User: A lysine stands at the edge of a largely hydrophobic patch of helices on this STAS domain-containing protein from Glaciecola. How does a minibinder fit there?

Target: MKPNPILKLPAELTISEVSEFKSEFIAYIDDNEEIILDGSEVNRIDTVGIQLLLSALMYVSKQKKSYIWHTPSSIIYQSVKQLGMKGFSF

Starting binder: SPLDFMKMSLKEIKELLTSMTDNMLKNAKELGLSEKRKNKLRDFYKKVKKAKSKEEVGEITMDHVNDLIDDPQLKRIKKKAQKILEAQ

The two are predicted to dock like this:
């Protein structure tokens, strides 16, 4: 039995990388029933990177699939908190 | 703790996206955004605010990302970054 492939997120998920990574991400989602993400290499993400990640993960749900984090990214979590959660409580 | 957008409420997702979009607009001069790009950001903001489901937000956001990918301004940003690397 062959393990499901794991999608490694790139070190930088910013406006300059989004085009190439989006294509890889969508193809991976389309090709797999279980979505397994590796965030260990991520060291920077901007607004567009978060938008891609959020919309792609909602696309997983639309296809009635599920996802898990093989290795989560503390950088993504912290960036979402900093970029979004500053205004969250208002 | 990893992000789990499936566990975030519609309200939380809207606040994240609109807050991020508002921050981009506040920094529009520093980011070099054209008037056309600023108007598209305002349109995205309004669409997200009016969305009635997470699925709708996801579709609106993916359309926005696809529009950014096709933007000539994004191509110029990539070119500028390459030139900076080559000058080192």
């Amino acid at each position: 039995m062959k393990p499901n492939p794991i999608l490694k997120l790139p070190a930088e998920l910013t406006i300059s990388e989004v085009s190439e990574f989006k294509s890889e991400f969508i193809a991976y989602i389309d090709d797999n029933e279980e979505i397994i993400l590796d965030g260990s290499e991520v060291n920077r993400i901007d607004t567009v990177g978060i938008q891609l990640l959020l919309s792609a993960l909602m696309y997983v749900s639309k296809q009635k699939k599920s996802y898990i984090w093989h290795t989560p990214s503390s950088i993504i979590y912290q960036s979402v908190k900093q970029l979004g959660m500053k205004g969250f409580s208002f | 703790s990893p992000l789990d957008f499936m566990k975030m409420s519609l309200k939380e997702i809207k606040e994240l996206l609109t807050s991020m979009t508002d921050n981009m607009l506040k920094n529009a001069k520093e980011l070099g955004l054209s008037e056309k790009r600023k108007n598209k950001l305002r349109d995205f903001y309004k669409k997200v605010k009016k969305a009635k489901s997470k699925e709708e937000v996801g579709e609106i956001t993916m359309d926005h990302v696809n529009d950014l990918i096709d933007d000539p301004q994004l191509k110029r940003i990539k070119k500028k970054a390459q030139k900076i690397l080559e000058a080192q």

Reply: All structures and outcomes here come from prediction rather than experiment. That lysine, the target's K22, hydrogen-bonds to N66 on binder helix 3. Helix 1 and the N-terminal loop cover hydrophobic target residues such as L54 and V80. Each set of binder mutations is compared with the working design, initially this sequence, and replaces it only by ranking better.

User: Take L3F, E12S and N66L. Besides N66's bond, loop residue L3 touches target Y77 and V80 and makes a backbone hydrogen bond to W69. E12 has no lasting contact.

Reply: This ranks far worse. F3 keeps the packing but loses the W69 bond, and L66 merely rests against target K22. Leucine cannot accept a hydrogen bond, which may explain part of the loss.

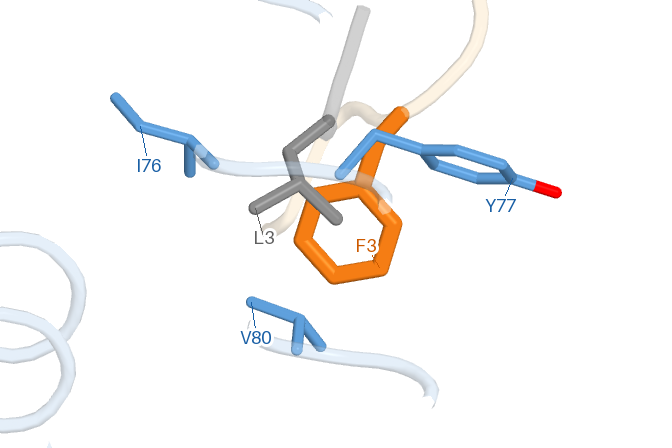
L3F beside target I76, Y77 and V80, with the old side chain gray, the new one orange and target residues blue. Dashes in these pictures mark polar contacts in a single prediction; the text follows the consensus of the predictions, so the two can differ.

User: What about D4N with N66H? D4, in the loop, hydrogen-bonds to target Y67.

Reply: Predicted affinity decreases sharply. N4 retains that bond, while H66 only grazes target K22, making position 66 the likelier cause.

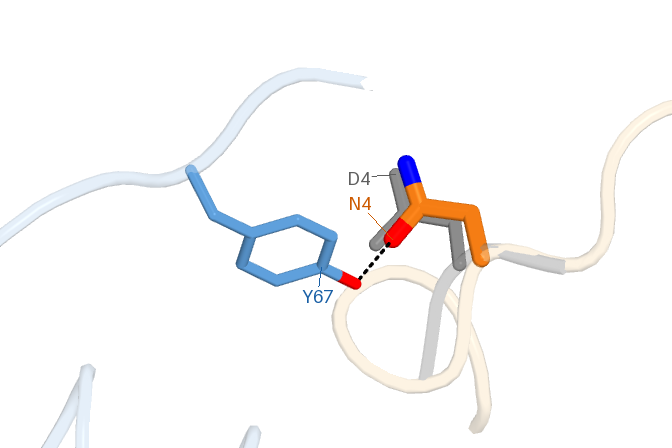
D4N with target Y67.

User: And M62K with L74I? M62, on helix 3, lies against target S55 and A56; L74, on helix 4, meets target I15.

Reply: The pair comes out far behind in the prediction. I74 still reaches I15, but K62 hardly brushes S55. A charge probably suits this small-residue patch poorly, especially near the target's K22.

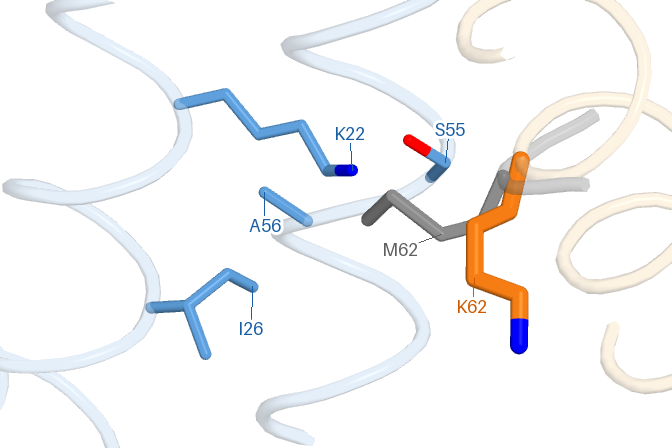
M62K among target K22, I26, S55 and A56.

User: How about E55D and N66Y? E55, on helix 3, skims target K62, and N66 bonds to target K22.

Reply: The predicted effect is strongly negative, although D55 now contacts K62 and Y66 leans on K22. Leucine, histidine and tyrosine all forfeit asparagine's hydrogen bond, suggesting it matters, though none is tested alone.

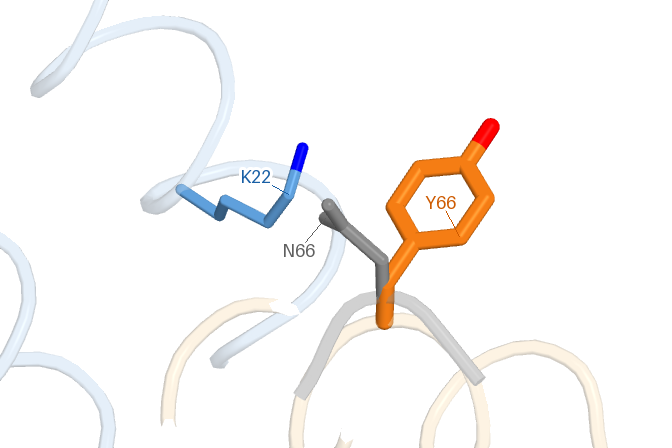
N66Y with target K22.

User: Consider F5W, N23S and K78R. Loop residue F5 covers target L53, L54 and L57 and bonds through its backbone to Y67. N23 has no stable partner; K78 grazes target S16 and S19.

Reply: These are predicted to destabilize the complex. S23 meets target F88 and R78 bonds to the target's I15 backbone, but W5 shifts toward V80, giving up L57 and Y67. The larger ring may not fit phenylalanine's place.

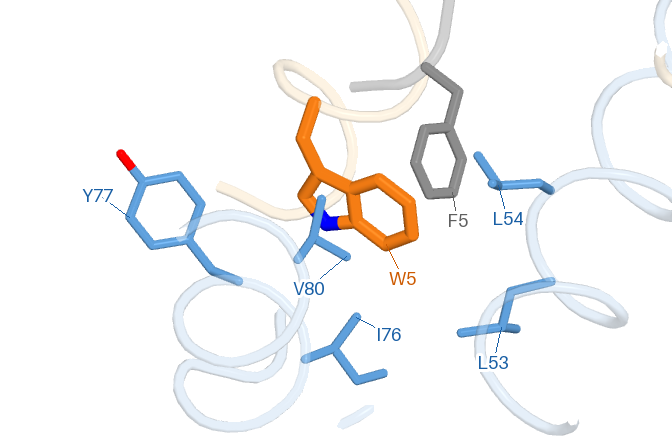
F5W with target L53, L54, I76, Y77 and V80, the old binder superimposed on the new pose.

User: What do L16M and M62G do? L16, on helix 1, touches target V80 and G84, while M62 covers S55 and A56.

Reply: The design ranks worse. M16 keeps only V80, and G62 scarcely reaches the target. Glycine removes methionine's packing and tends to weaken helices, either of which could contribute.

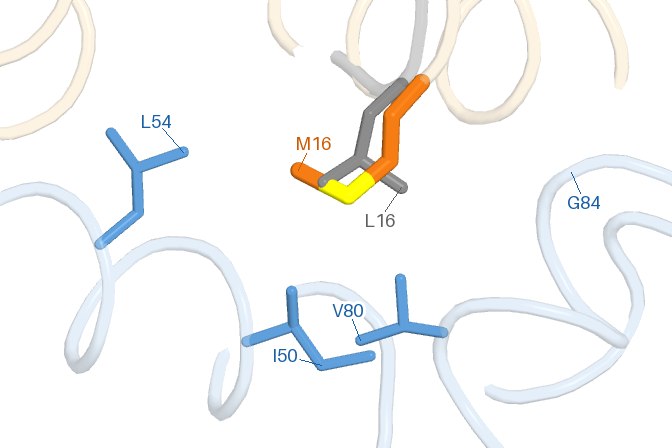
L16M near target I50, L54, V80 and G84.

User: On helix 1, take I13M, S19Y and M20L. I13 contacts target L54 and M58, S19 brushes L83 and G84, and M20 sits among T47, I50, Q51 and L83.

Reply: Predicted affinity decreases. M13 keeps the same partners and Y19 rests on target L83, but L20 loses Q51, which bonds to binder H64 instead. Branched leucine may fill this site less well than flexible methionine.

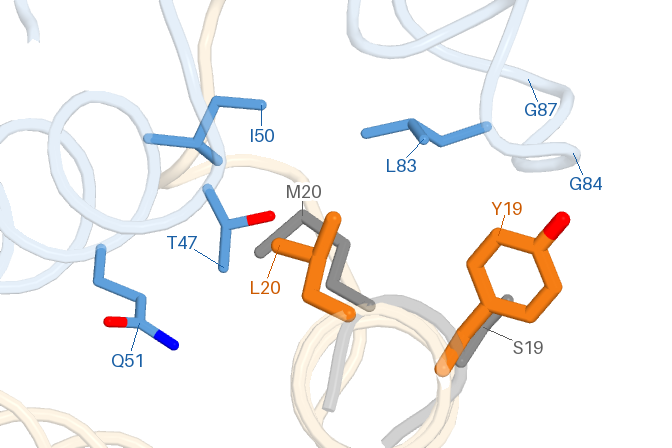
M20L and S19Y with target T47, I50, Q51, L83, G84 and G87.

User: What if D4E accompanies K78R? D4 holds target Y67, and K78 is only lightly engaged.

Reply: The ranking is essentially unchanged. E4 loses the bond, R78 settles against target S16, and binder E86 forms a salt bridge with target R44. Either the Y67 bond is dispensable or the gains offset it.

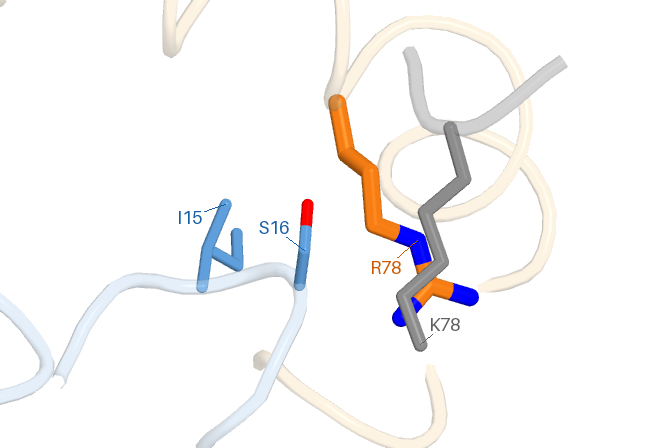
K78R with target I15 and S16, the old binder overlaid on the new pose.

User: Then I13V, G58S and M62F? I13 meets target L54 and M58, G58 skims target S55 and M58, and M62 covers S55 and A56.

Reply: This falls far behind in the prediction, with no reliable placement of the binder. Added bulk at 58 and 62 might crowd the target helix, but there are no trustworthy contacts to check.

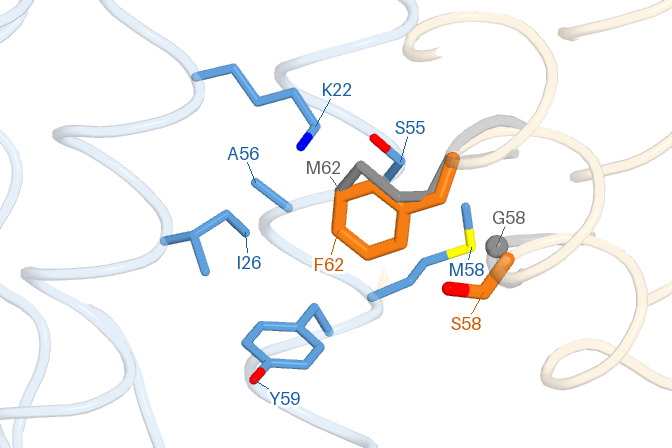
M62F and G58S with target K22, I26, S55, A56, M58 and Y59.

User: What about I13R, V65K and I77M? I13 has those hydrophobic partners, V65 on helix 3 contacts target Q51 and L52, and I77 has no regular contact.

Reply: They are predicted to destabilize the complex greatly, and the pose is uncertain. Burying positive charges where nonpolar side chains sat is plausibly costly.

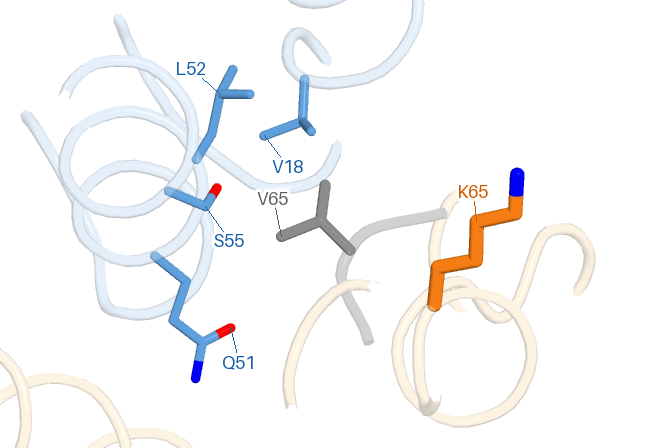
V65K with target V18, Q51, L52 and S55, the variant laid onto the earlier design's pose.

User: And D4Y, F44W and E59D? D4 bonds to target Y67, F44 on helix 2 grazes Q51, and E59 forms a salt bridge with target K62.

Reply: The design ranks far worse. Y4 trades target Y67 for F90, W44 presses on Q51, and D59 keeps the bridge. Since D4E drops the same bond without an overall penalty, the bulkier rings may be responsible; the contacts don't settle it.

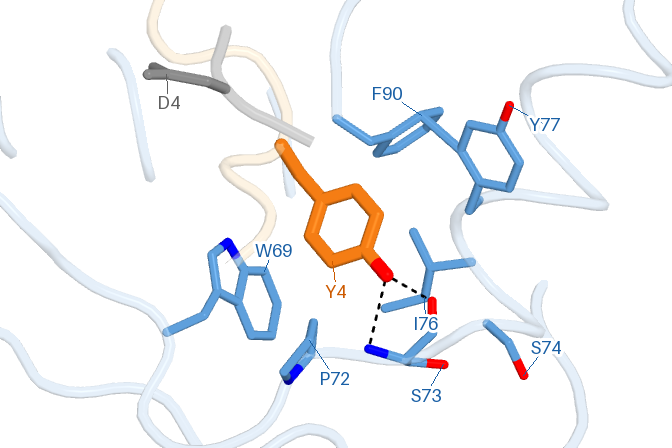
D4Y with target W69, P72, S73, S74, I76, Y77 and F90.

User: Suppose helix 3 takes E59Q, V65Q and N66R, changing the partners of target K62, Q51, L52 and K22.

Reply: Predicted affinity decreases steeply, and no dependable pose emerges. Q59 cannot form a salt bridge, Q65 puts a polar group by a leucine, and R66 would face a like charge. Any could contribute.

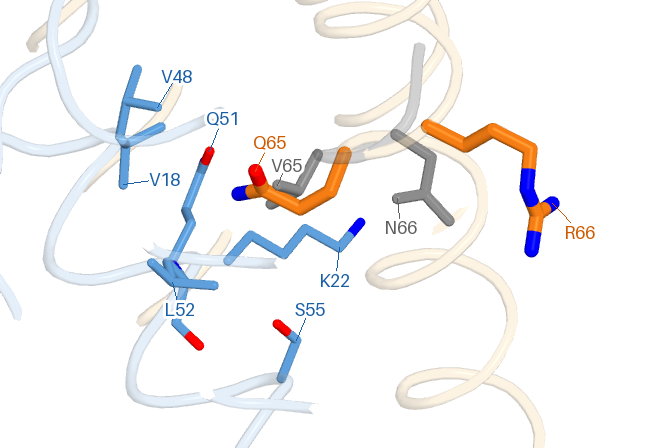
V65Q and N66R with target V18, K22, V48, Q51, L52 and S55.

User: How do E30K on helix 1 and Q82N and I84K on helix 4 fare? None of the old residues consistently touches the target.

Reply: The combination comes out ahead in the prediction and becomes the working design. The new residues lack steady contacts too, so the interface doesn't explain it. Added positive charge or a more polar binder surface might help.

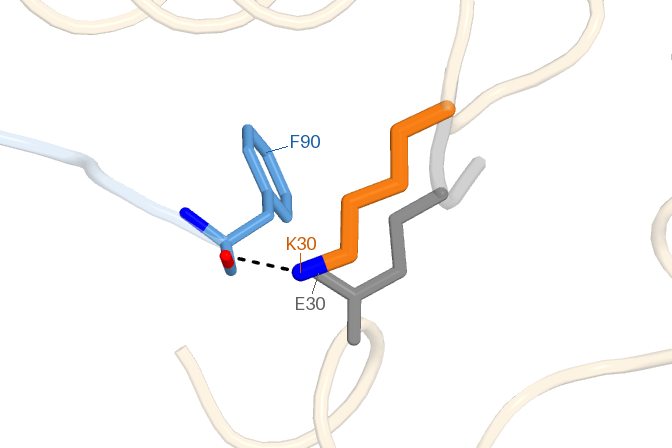
E30K with target F90.

User: From there, L31F and H64N? L31, on helix 1, has no persistent contact, and H64, on helix 3, brushes target Q51.

Reply: The predicted effect is about neutral, so neither is kept. F31 finds no steady partner, while N64 hydrogen-bonds to Q51. That bond may simply replace one with water.

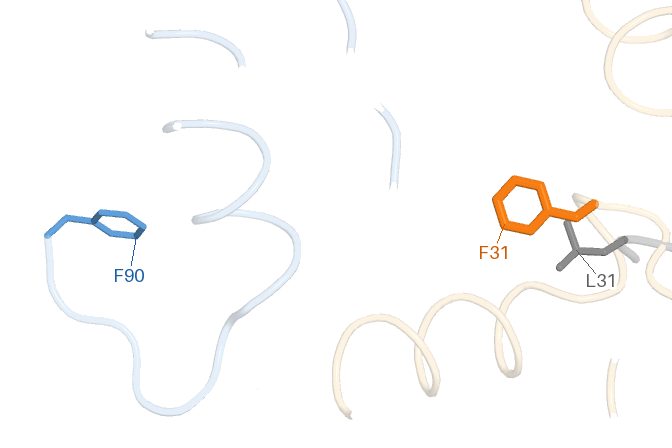
L31F with target F90.

User: What about L16Q and L85G? L16 rests on target V80; L85, near the binder's end, has no stable contact.

Reply: This ranks worse. Q16 moves to target M85, and binder I13 loses target L54. A polar side chain may loosen this hydrophobic cluster, though glycine could also fray helix 4.

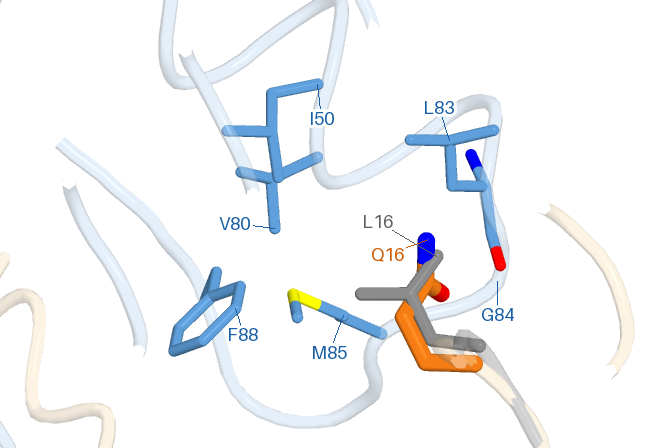
L16Q with target I50, V80, L83, G84, M85 and F88.

User: And S19N with L85I? Binder S19 now just grazes target G87, and L85 remains unengaged.

Reply: Predicted affinity increases, and both mutations join the working design. N19 bonds to the target's G84 backbone and touches K86, while binder N23 gains bonds to the backbone of target L83, M85 and G87. Amides suit exposed backbone because they both donate and accept hydrogen bonds. I85 has no steady contact, so S19N is the likelier contributor, though it isn't isolated.

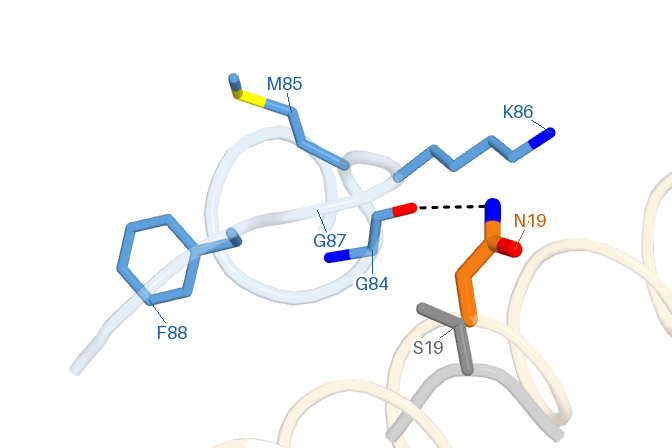
S19N with target G84, M85, K86, G87 and F88.

User: Which design is best overall?

Reply: That one, carrying S19N, E30K, Q82N, I84K and L85I. It ranks far better than the start, and its interface is confidently predicted.

Final binder: SPLDFMKMSLKEIKELLTNMTDNMLKNAKKLGLSEKRKNKLRDFYKKVKKAKSKEEVGEITMDHVNDLIDDPQLKRIKKKANKKIEAQ

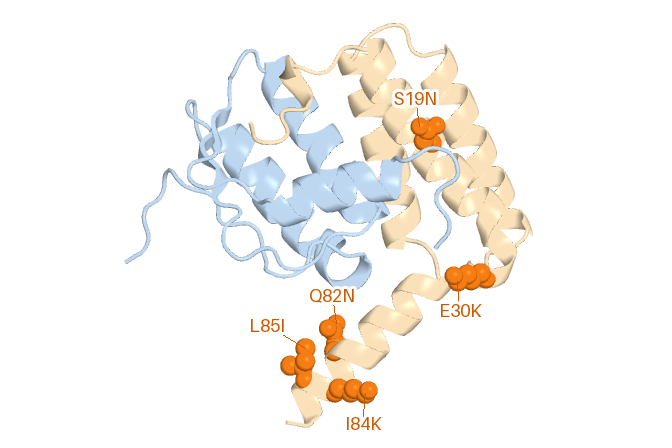
The final complex, target pale blue and binder pale orange, with side chains that differ from the start as orange spheres.

User: So what does this target want?

Reply: The predictions favor a hydrophobic core with well-placed polar edges, though grouped mutations make each position's role an inference. Binder F5, I13, L16 and M20 cover the target surface around I50, L54, V80 and L83. M62 and V65 supply modest nonpolar side chains near target S55 and Q51.

At the edges, they favor N66 facing target K22 and an acid at 59 facing target K62. Asparagines at 19 and 23 suit the backbone leading into the target's C-terminal loop, where binder N27 and K30 also bond to F90 in the final model.

They disfavor charged or polar replacements in the core, glycine or phenylalanine at 62, larger rings at 5 and 44, and giving up N66's hydrogen bond.